The target is the acyl carrier protein of Serratia: MTNKTREKLEKDLCELAAMLAWVDPEDVTPNTSLSVIGLDSLGSIELVARVEAHFGFMFPEKNIPMLDTVIEIVNYAERVVKEISEVDGT

The starting antibody Fv, numbered sequentially along each chain: VH: QVQLVQSGAEVKKPGASVKVSCKASGYLFDYFAVNWMRQAPGQGLEWMGWIHASRRSTTYADKFQGRVTFTLDTSISTAYMELSRLRSDDTAVYYCARRRLYIQGFLYWGQGTLVTVSS VL: DVVMTQSPLSLPVTLGQPASISCRSSQSLVSSSGSTLLHWYLQKPGQSPQLLIYLVSNRASGVPDRFSGSGSGTDFTLKISRVEAEDVGVYYCMQNNQQPYTFGQGTKLEIK

Modelled complex:
Amino acid sequence: MTNKTREKLEKDLCELAAMLAWVDPEDVTPNTSLSVIGLDSLGSIELVARVEAHFGFMFPEKNIPMLDTVIEIVNYAERVVKEISEVDGT
Amino acid sequence: QVQLVQSGAEVKKPGASVKVSCKASGYLFDYFAVNWMRQAPGQGLEWMGWIHASRRSTTYADKFQGRVTFTLDTSISTAYMELSRLRSDDTAVYYCARRRLYIQGFLYWGQGTLVTVSS
Amino acid sequence: DVVMTQSPLSLPVTLGQPASISCRSSQSLVSSSGSTLLHWYLQKPGQSPQLLIYLVSNRASGVPDRFSGSGSGTDFTLKISRVEAEDVGVYYCMQNNQQPYTFGQGTKLEIK
């Protein structure tokens, strides 16, 4: 994923997280703790769903609670995409 | 290369059950839902639902709720669709399919499994 | 359920001539992310369906540029600029904006 594409995705996720947690968008950065700003489990699932739609794979359910920042979500997704691409040649 | 290879054609009597397999290769099976469709002879495509190993979740289209079961054997990268209490109007080609990274829609399809239900 | 209605259901075409297939959905196919979740498949005789167009207008890999898709909201069109013999088959639009995912009835393209 290019730096520009990643920055746009992170911005979009921060904006979505702010909307779901009912906080100002300026208070959410890629490093902001999502649990600390009050994002609940339904909000986390919806945030991850946006990432799943972007990449085209689905996160293992057990790993979703372990991801507490936008950076962690995107880093995990990129690691998974690299694994998939190595196996299927994409 | 991503491949989905399905089990062979089946002939069943009304009231029986059928279990169709879909063996996946060339990708990480656990990261993708396997979708099931069917197509009656001379008819259109119908989505039956999907299963995702890592999500431990299964979705069935309402039409098939109570008669269809999706299962997985992740050790052999194989998805299964079992349809019970078969009727003659269950005669169809059954397909498994999945998405590719970044592409919406189903890029990868199995070859199809004809299930014929006749007395 | 989102009902997908295709027109025409039968499309006889002379080789080299254009073809156009309409698909209409009973509800908007615009997702919360702003993408429009409408896709086109071709099922050639005796084959599994193959993805032609995804997200309204993007050609899948290996699909010739004589195929194009357009539309918005609820009204969509697949066009073939010059029909070739290999284009024979049944064309389906499909939505995956809401479950159950639904297909149009199919449009059978035949050479006159």

All structures and binding outcomes described here are computed predictions, with no experimental measurements behind them.

## Variant 1: VL S35 and N97

VL S35→Y + N97→L was predicted to improve binding and became the current lead. Neither original residue had held a steady contact. The tyrosine, in CDR-L1, just reached target H54, while the CDR-L3 leucine still had no lasting partner. Elsewhere, VH Y31 gained a hydrogen bond to target N63, VH R55 settled against target I64, and VH R100 left target T90. The gain could not be assigned to either mutation alone.

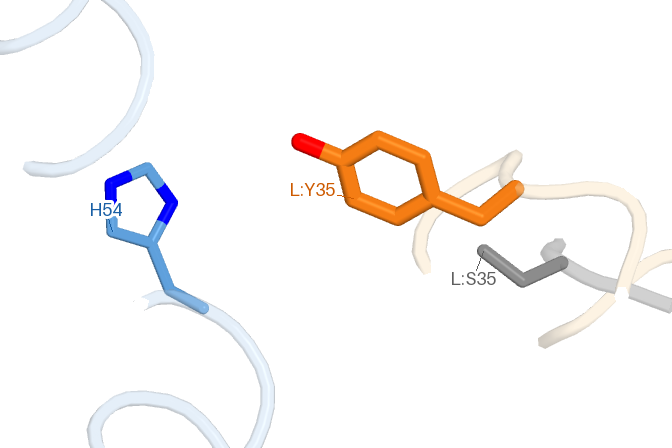
VL S35→Y beside target H54, with the old side chain gray, the new one orange and the target blue. Here and below, any dashes link polar atoms that lie close in one sampled model; the text goes by what most predictions agree on, which may be fewer bonds.

## Variant 2: VH Y31

VH Y31→F was predicted to destabilize the complex severely. This CDR-H1 tyrosine had lain against target F57, F59, P60, V80 and I84, hydrogen-bonding to N63 and pairing backbones with M58. Phenylalanine keeps the ring, yet the Fv could no longer be placed reliably. The hydroxyl probably helped anchor the ring in this hydrophobic patch, perhaps through target N63.

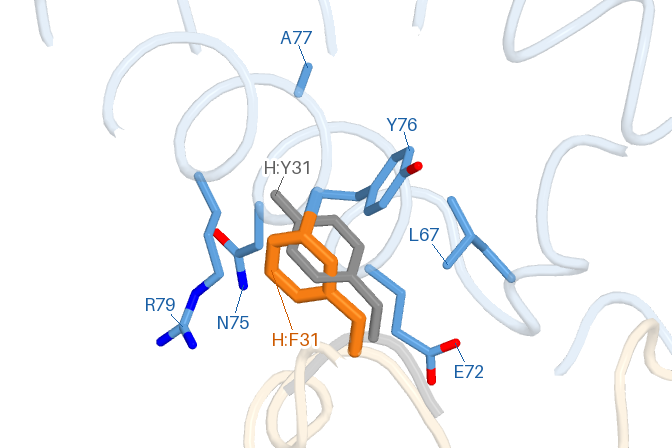
VH Y31→F near target L67, Y76 and R79, with the old binder overlaid on the new pose.

## Variant 3: VH S54

With VH S54→G, the modelled interface improved greatly, and the mutation was carried forward. The CDR-H2 serine had rested on target P60, whereas glycine made a main-chain hydrogen bond with target E61. Neighbouring VH R55 also packed against that glutamate. Having no side chain and more backbone freedom, glycine plausibly let the two loops fit more closely.

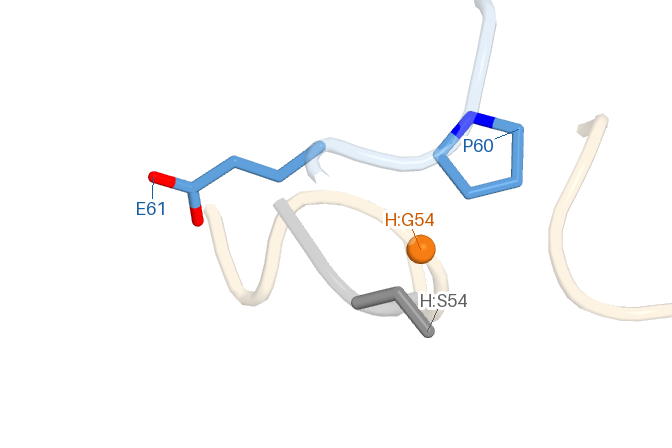
VH S54→G with target P60 and E61.

## Variant 4: VH L28 and Q104

VH L28→I + Q104→F ranked far below the current lead. The CDR-H1 leucine had covered target E83, I84 and V87 along one face of a helix, while the CDR-H3 glutamine only grazed target A53. No dependable pose emerged, so this pair alone could not show whether the altered branching or the added ring was responsible.

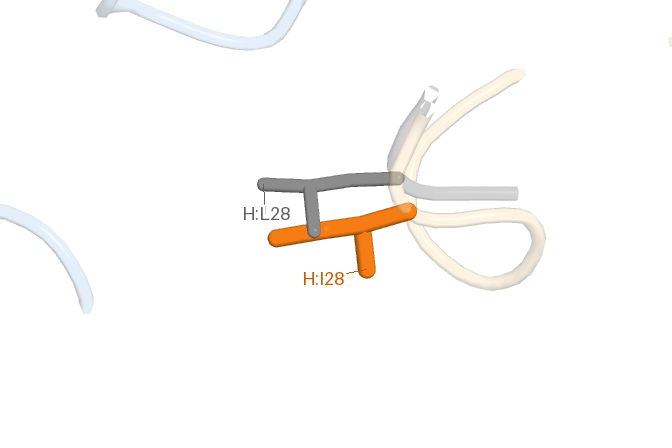
VH L28→I, with the old binder overlaid on the new pose.

## Variant 5: VH H52 and G54

The modelled interface deteriorated sharply with VH H52→L + G54→M. The histidine had packed against target M58 and hydrogen-bonded to its backbone, and the glycine had bonded to the backbone of target E61. Leucine cannot supply a side-chain hydrogen bond, and methionine may crowd the loop. Either could explain why the binding mode became uncertain.

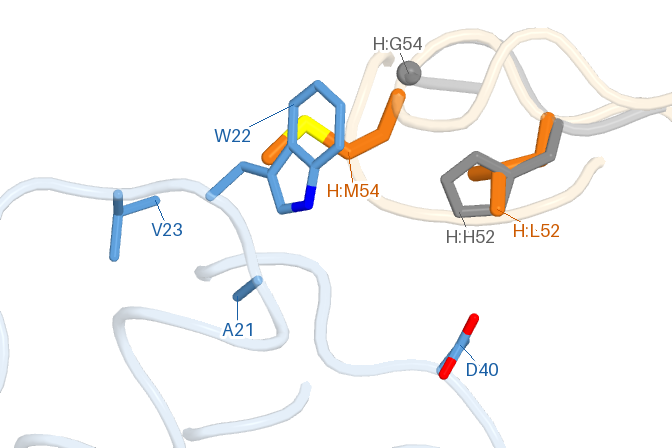
VH H52→L + G54→M near target A21, W22, V23 and D40, with the old binder overlaid on the new pose.

## Variant 6: VH L28 and Y108

VH L28→I + Y108→S was predicted to impair binding heavily, and it gave no trustworthy pose. The tyrosine had only brushed target D88 and T90, whereas the leucine had lain along the helix at target E83, I84 and V87. Suspicion fell on the isoleucine, which was shared with variant 4 and branches closer to the backbone, but it was never tested alone.

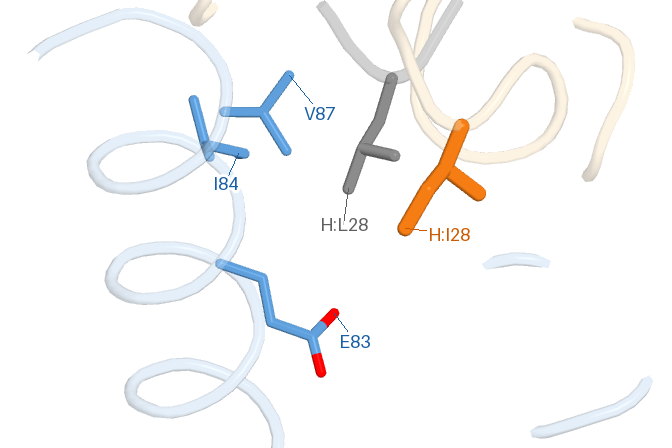
VH L28→I with target E83, I84 and V87.

## Variant 7: VL S33

VL S33→E left the ranking essentially unchanged and was not kept. Serine had made glancing contact with target K8 and R50. Glutamate formed a salt bridge with that arginine and leaned on target H54. The charges were complementary, but the cost of stripping water from them may have cancelled the benefit.

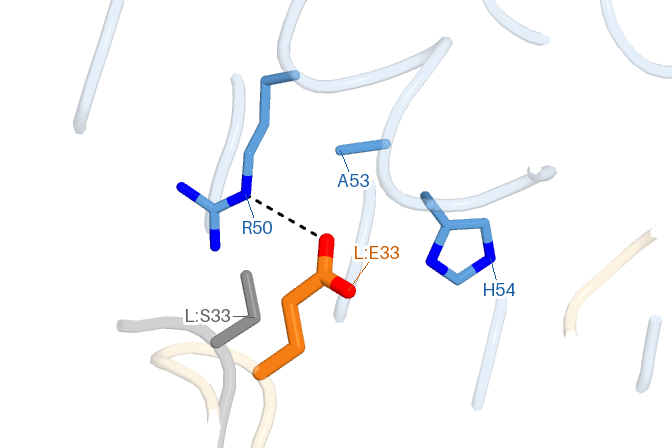
VL S33→E with target R50, A53 and H54.

## Variant 8: VH R55

VH R55→F ranked much lower. The arginine had formed a salt bridge with target E52, hydrogen-bonded to the backbone of target F59, and packed along M58, E61 and I64 of the same loop. With phenylalanine, no convincing placement was found. A ring offers packing surface but neither charge nor donor groups, which this site appeared to need.

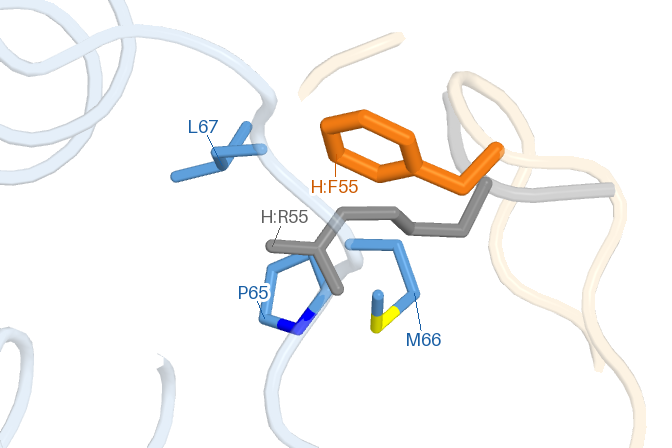
VH R55→F near target P65, M66 and L67, with the old binder overlaid on the new pose.

## Variant 9: VH G54

VH G54→V was predicted to destabilize the complex substantially. Glycine's main-chain bond to target E61 gave way to an unreliable pose. Valine adds bulk right beside the backbone and restricts its angles, which probably prevented the close approach.

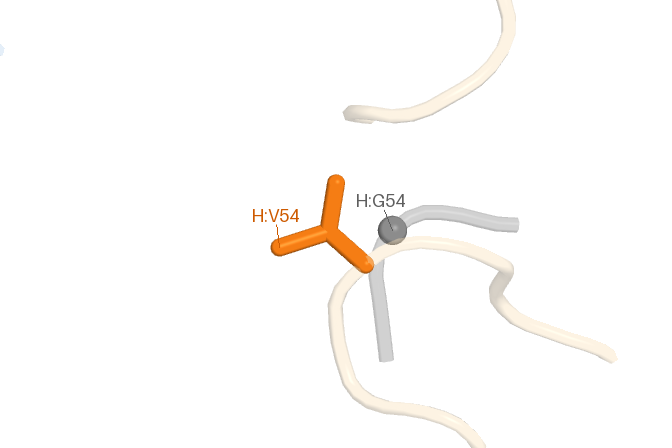
VH G54→V, with the old binder overlaid on the new pose.

## Variant 10: VH L28

After VH L28→A, the modelled interface deteriorated badly and the position of the Fv was in doubt. A methyl group presumably could not span target I84, V87 and the aliphatic part of E83 as leucine had. Together with the isoleucine variants, this suggested that reach mattered here, and possibly shape too.

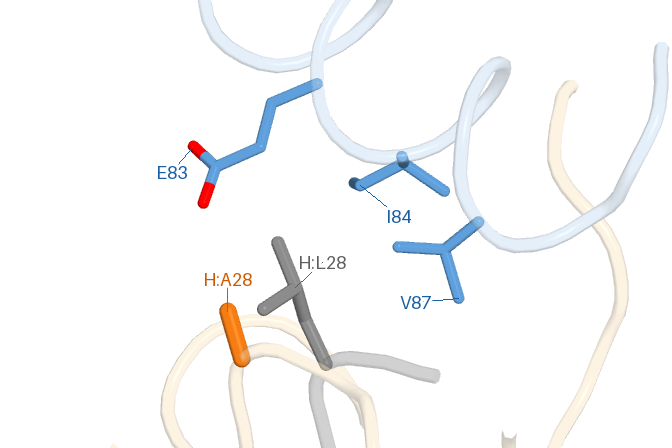
VH L28→A with target E83, I84 and V87.

## Variant 11: VH Y102

VH Y102→S was predicted to impair binding considerably. Serine preserved the backbone hydrogen bond from CDR-H3 to target F55 but lost the tyrosine's packing against that residue. VH L101 also came away from target F57. The backbone bond seemed insufficient without a large side chain covering the nonpolar surface beside it.

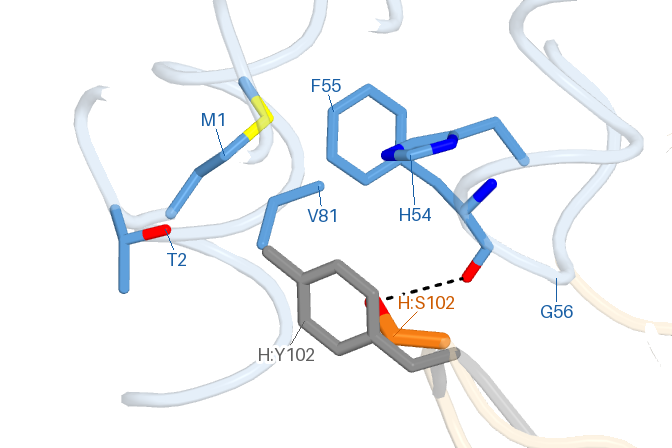
VH Y102→S with target H54, F55, G56 and V81.

## Variant 12: VH G54

VH G54→F fell far below the current lead in rank. In place of the backbone pairing with target E61, there was no well-defined binding mode. Like methionine and valine, the ring was probably too large for a position where even serine had fared worse than glycine.

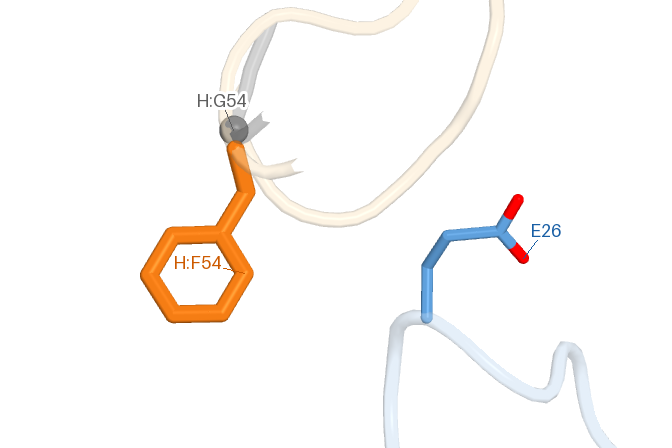
VH G54→F near target E26, with the old binder overlaid on the new pose.

## Variant 13: VH R100

VH R100→G was predicted to stabilize the complex, and this variant became the current lead. Arginine and glycine alike only skimmed target G56, so direct contacts did not explain the gain. Further along CDR-H3, VH I103 came to rest on target H54, while VH L101 lost its packing with target F57. Glycine may have allowed the loop to resettle more favorably.

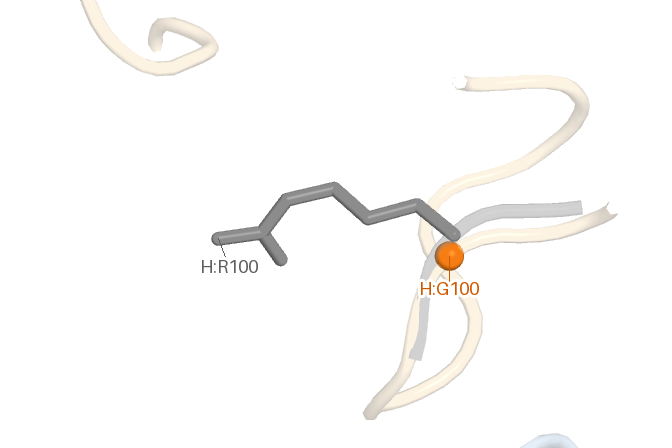
Close-up of VH R100→G.

## Variant 14: VH Y31

With VH Y31→V, the design ranked far lower and lacked a credible pose. Valine is hydrophobic, but it was probably too short to cover the patch from target F57 and P60 across to V80 and I84. Like phenylalanine, it also had no hydroxyl to offer target N63.

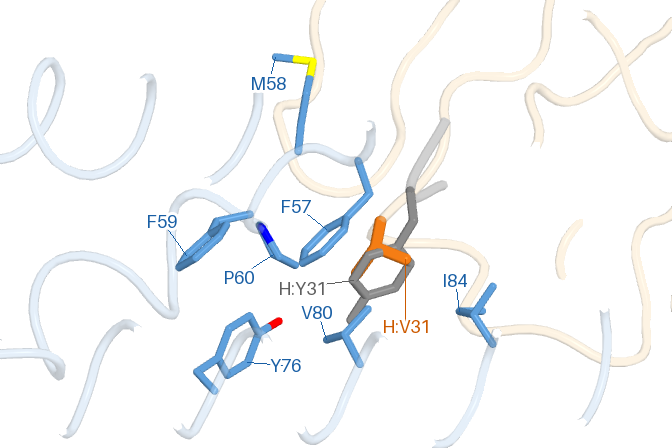
VH Y31→V with target F57, M58, F59, P60, V80 and I84.

## Variant 15: VH G26

VH G26→S was predicted to impair binding and was dropped. Glycine had lightly touched target V87 and D88, while serine made no persistent contact. VH I103 left target H54, although VH L101 regained target F57 and VH Q104 hydrogen-bonded to the backbone of target A53. These mixed changes offered no clear cause, though serine may have strained the start of CDR-H1.

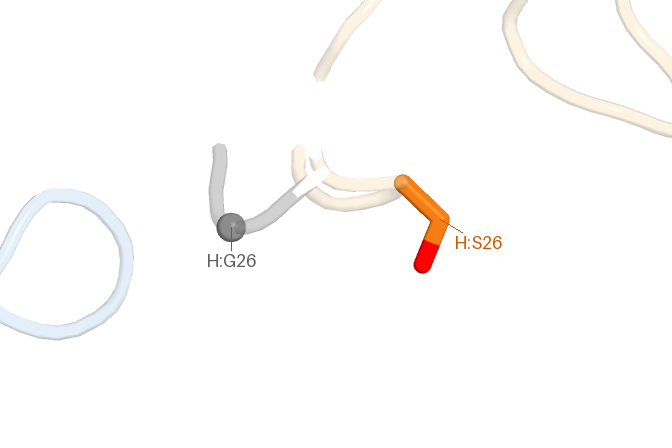
VH G26→S, with the old binder overlaid on the new pose.

## Variant 16: VH I103

VH I103→Q ranked about level with the current lead, which stayed in place. Glutamine kept the packing against target H54 and added hydrogen bonds to the backbone of target A53 and H54, while VH R99 met target G56. The new bonds may simply have replaced bonds to water.

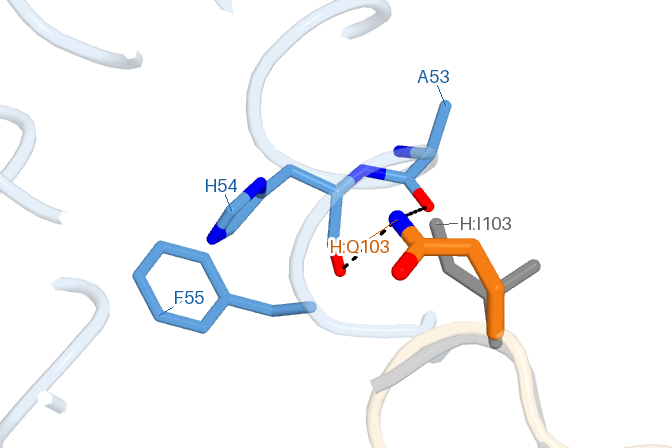
VH I103→Q with target A53, H54 and F55.

## The final design

The best design was variant 13, which carried VL S35→Y + N97→L and VH S54→G + R100→G. It ranked far above the start, and its interface was predicted with confidence.

Its sequence: VH: QVQLVQSGAEVKKPGASVKVSCKASGYLFDYFAVNWMRQAPGQGLEWMGWIHAGRRSTTYADKFQGRVTFTLDTSISTAYMELSRLRSDDTAVYYCARRGLYIQGFLYWGQGTLVTVSS VL: DVVMTQSPLSLPVTLGQPASISCRSSQSLVSSSGYTLLHWYLQKPGQSPQLLIYLVSNRASGVPDRFSGSGSGTDFTLKISRVEAEDVGVYYCMQNLQQPYTFGQGTKLEIK

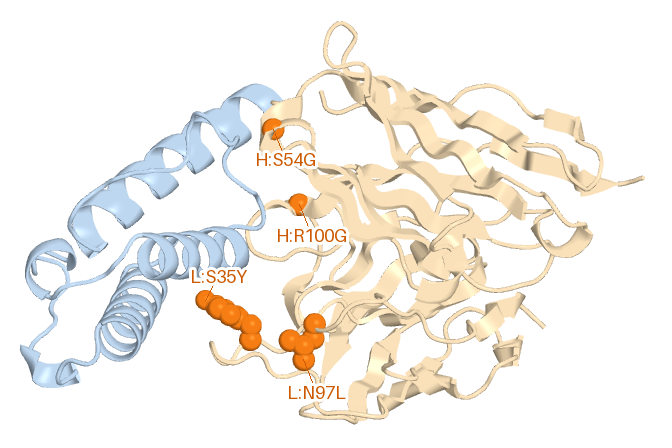
The whole final complex, with the target pale blue, the binder pale orange and the side chains that differ from the start as orange spheres.

The predictions favored a binder that gripped the target's F57–I64 loop and the helix bearing V80, I84 and V87, mainly through VH. The hydrophobic surface called for tyrosine at VH 31, with both ring and hydroxyl, leucine at VH 28 along the helix, and a large ring at VH 102 against target F55. Along the target loop, the preferred residues were arginine at VH 55, paired with target E52, and glycine at VH 54, bonded to the backbone of target E61. Histidine at VH 52 and tyrosine at VL 35 also hydrogen-bonded to the target, though neither was tested alone.

Glycine was also favored over serine at VH 26 and over arginine at VH 100, while extra polar contacts from VL 33 or VH 103 brought no clear predicted gain. Above all, the predictions argued against adding bulk at VH 54, trimming VH 28, 31 or 102, or trading the charge at VH 55 for a nonpolar ring.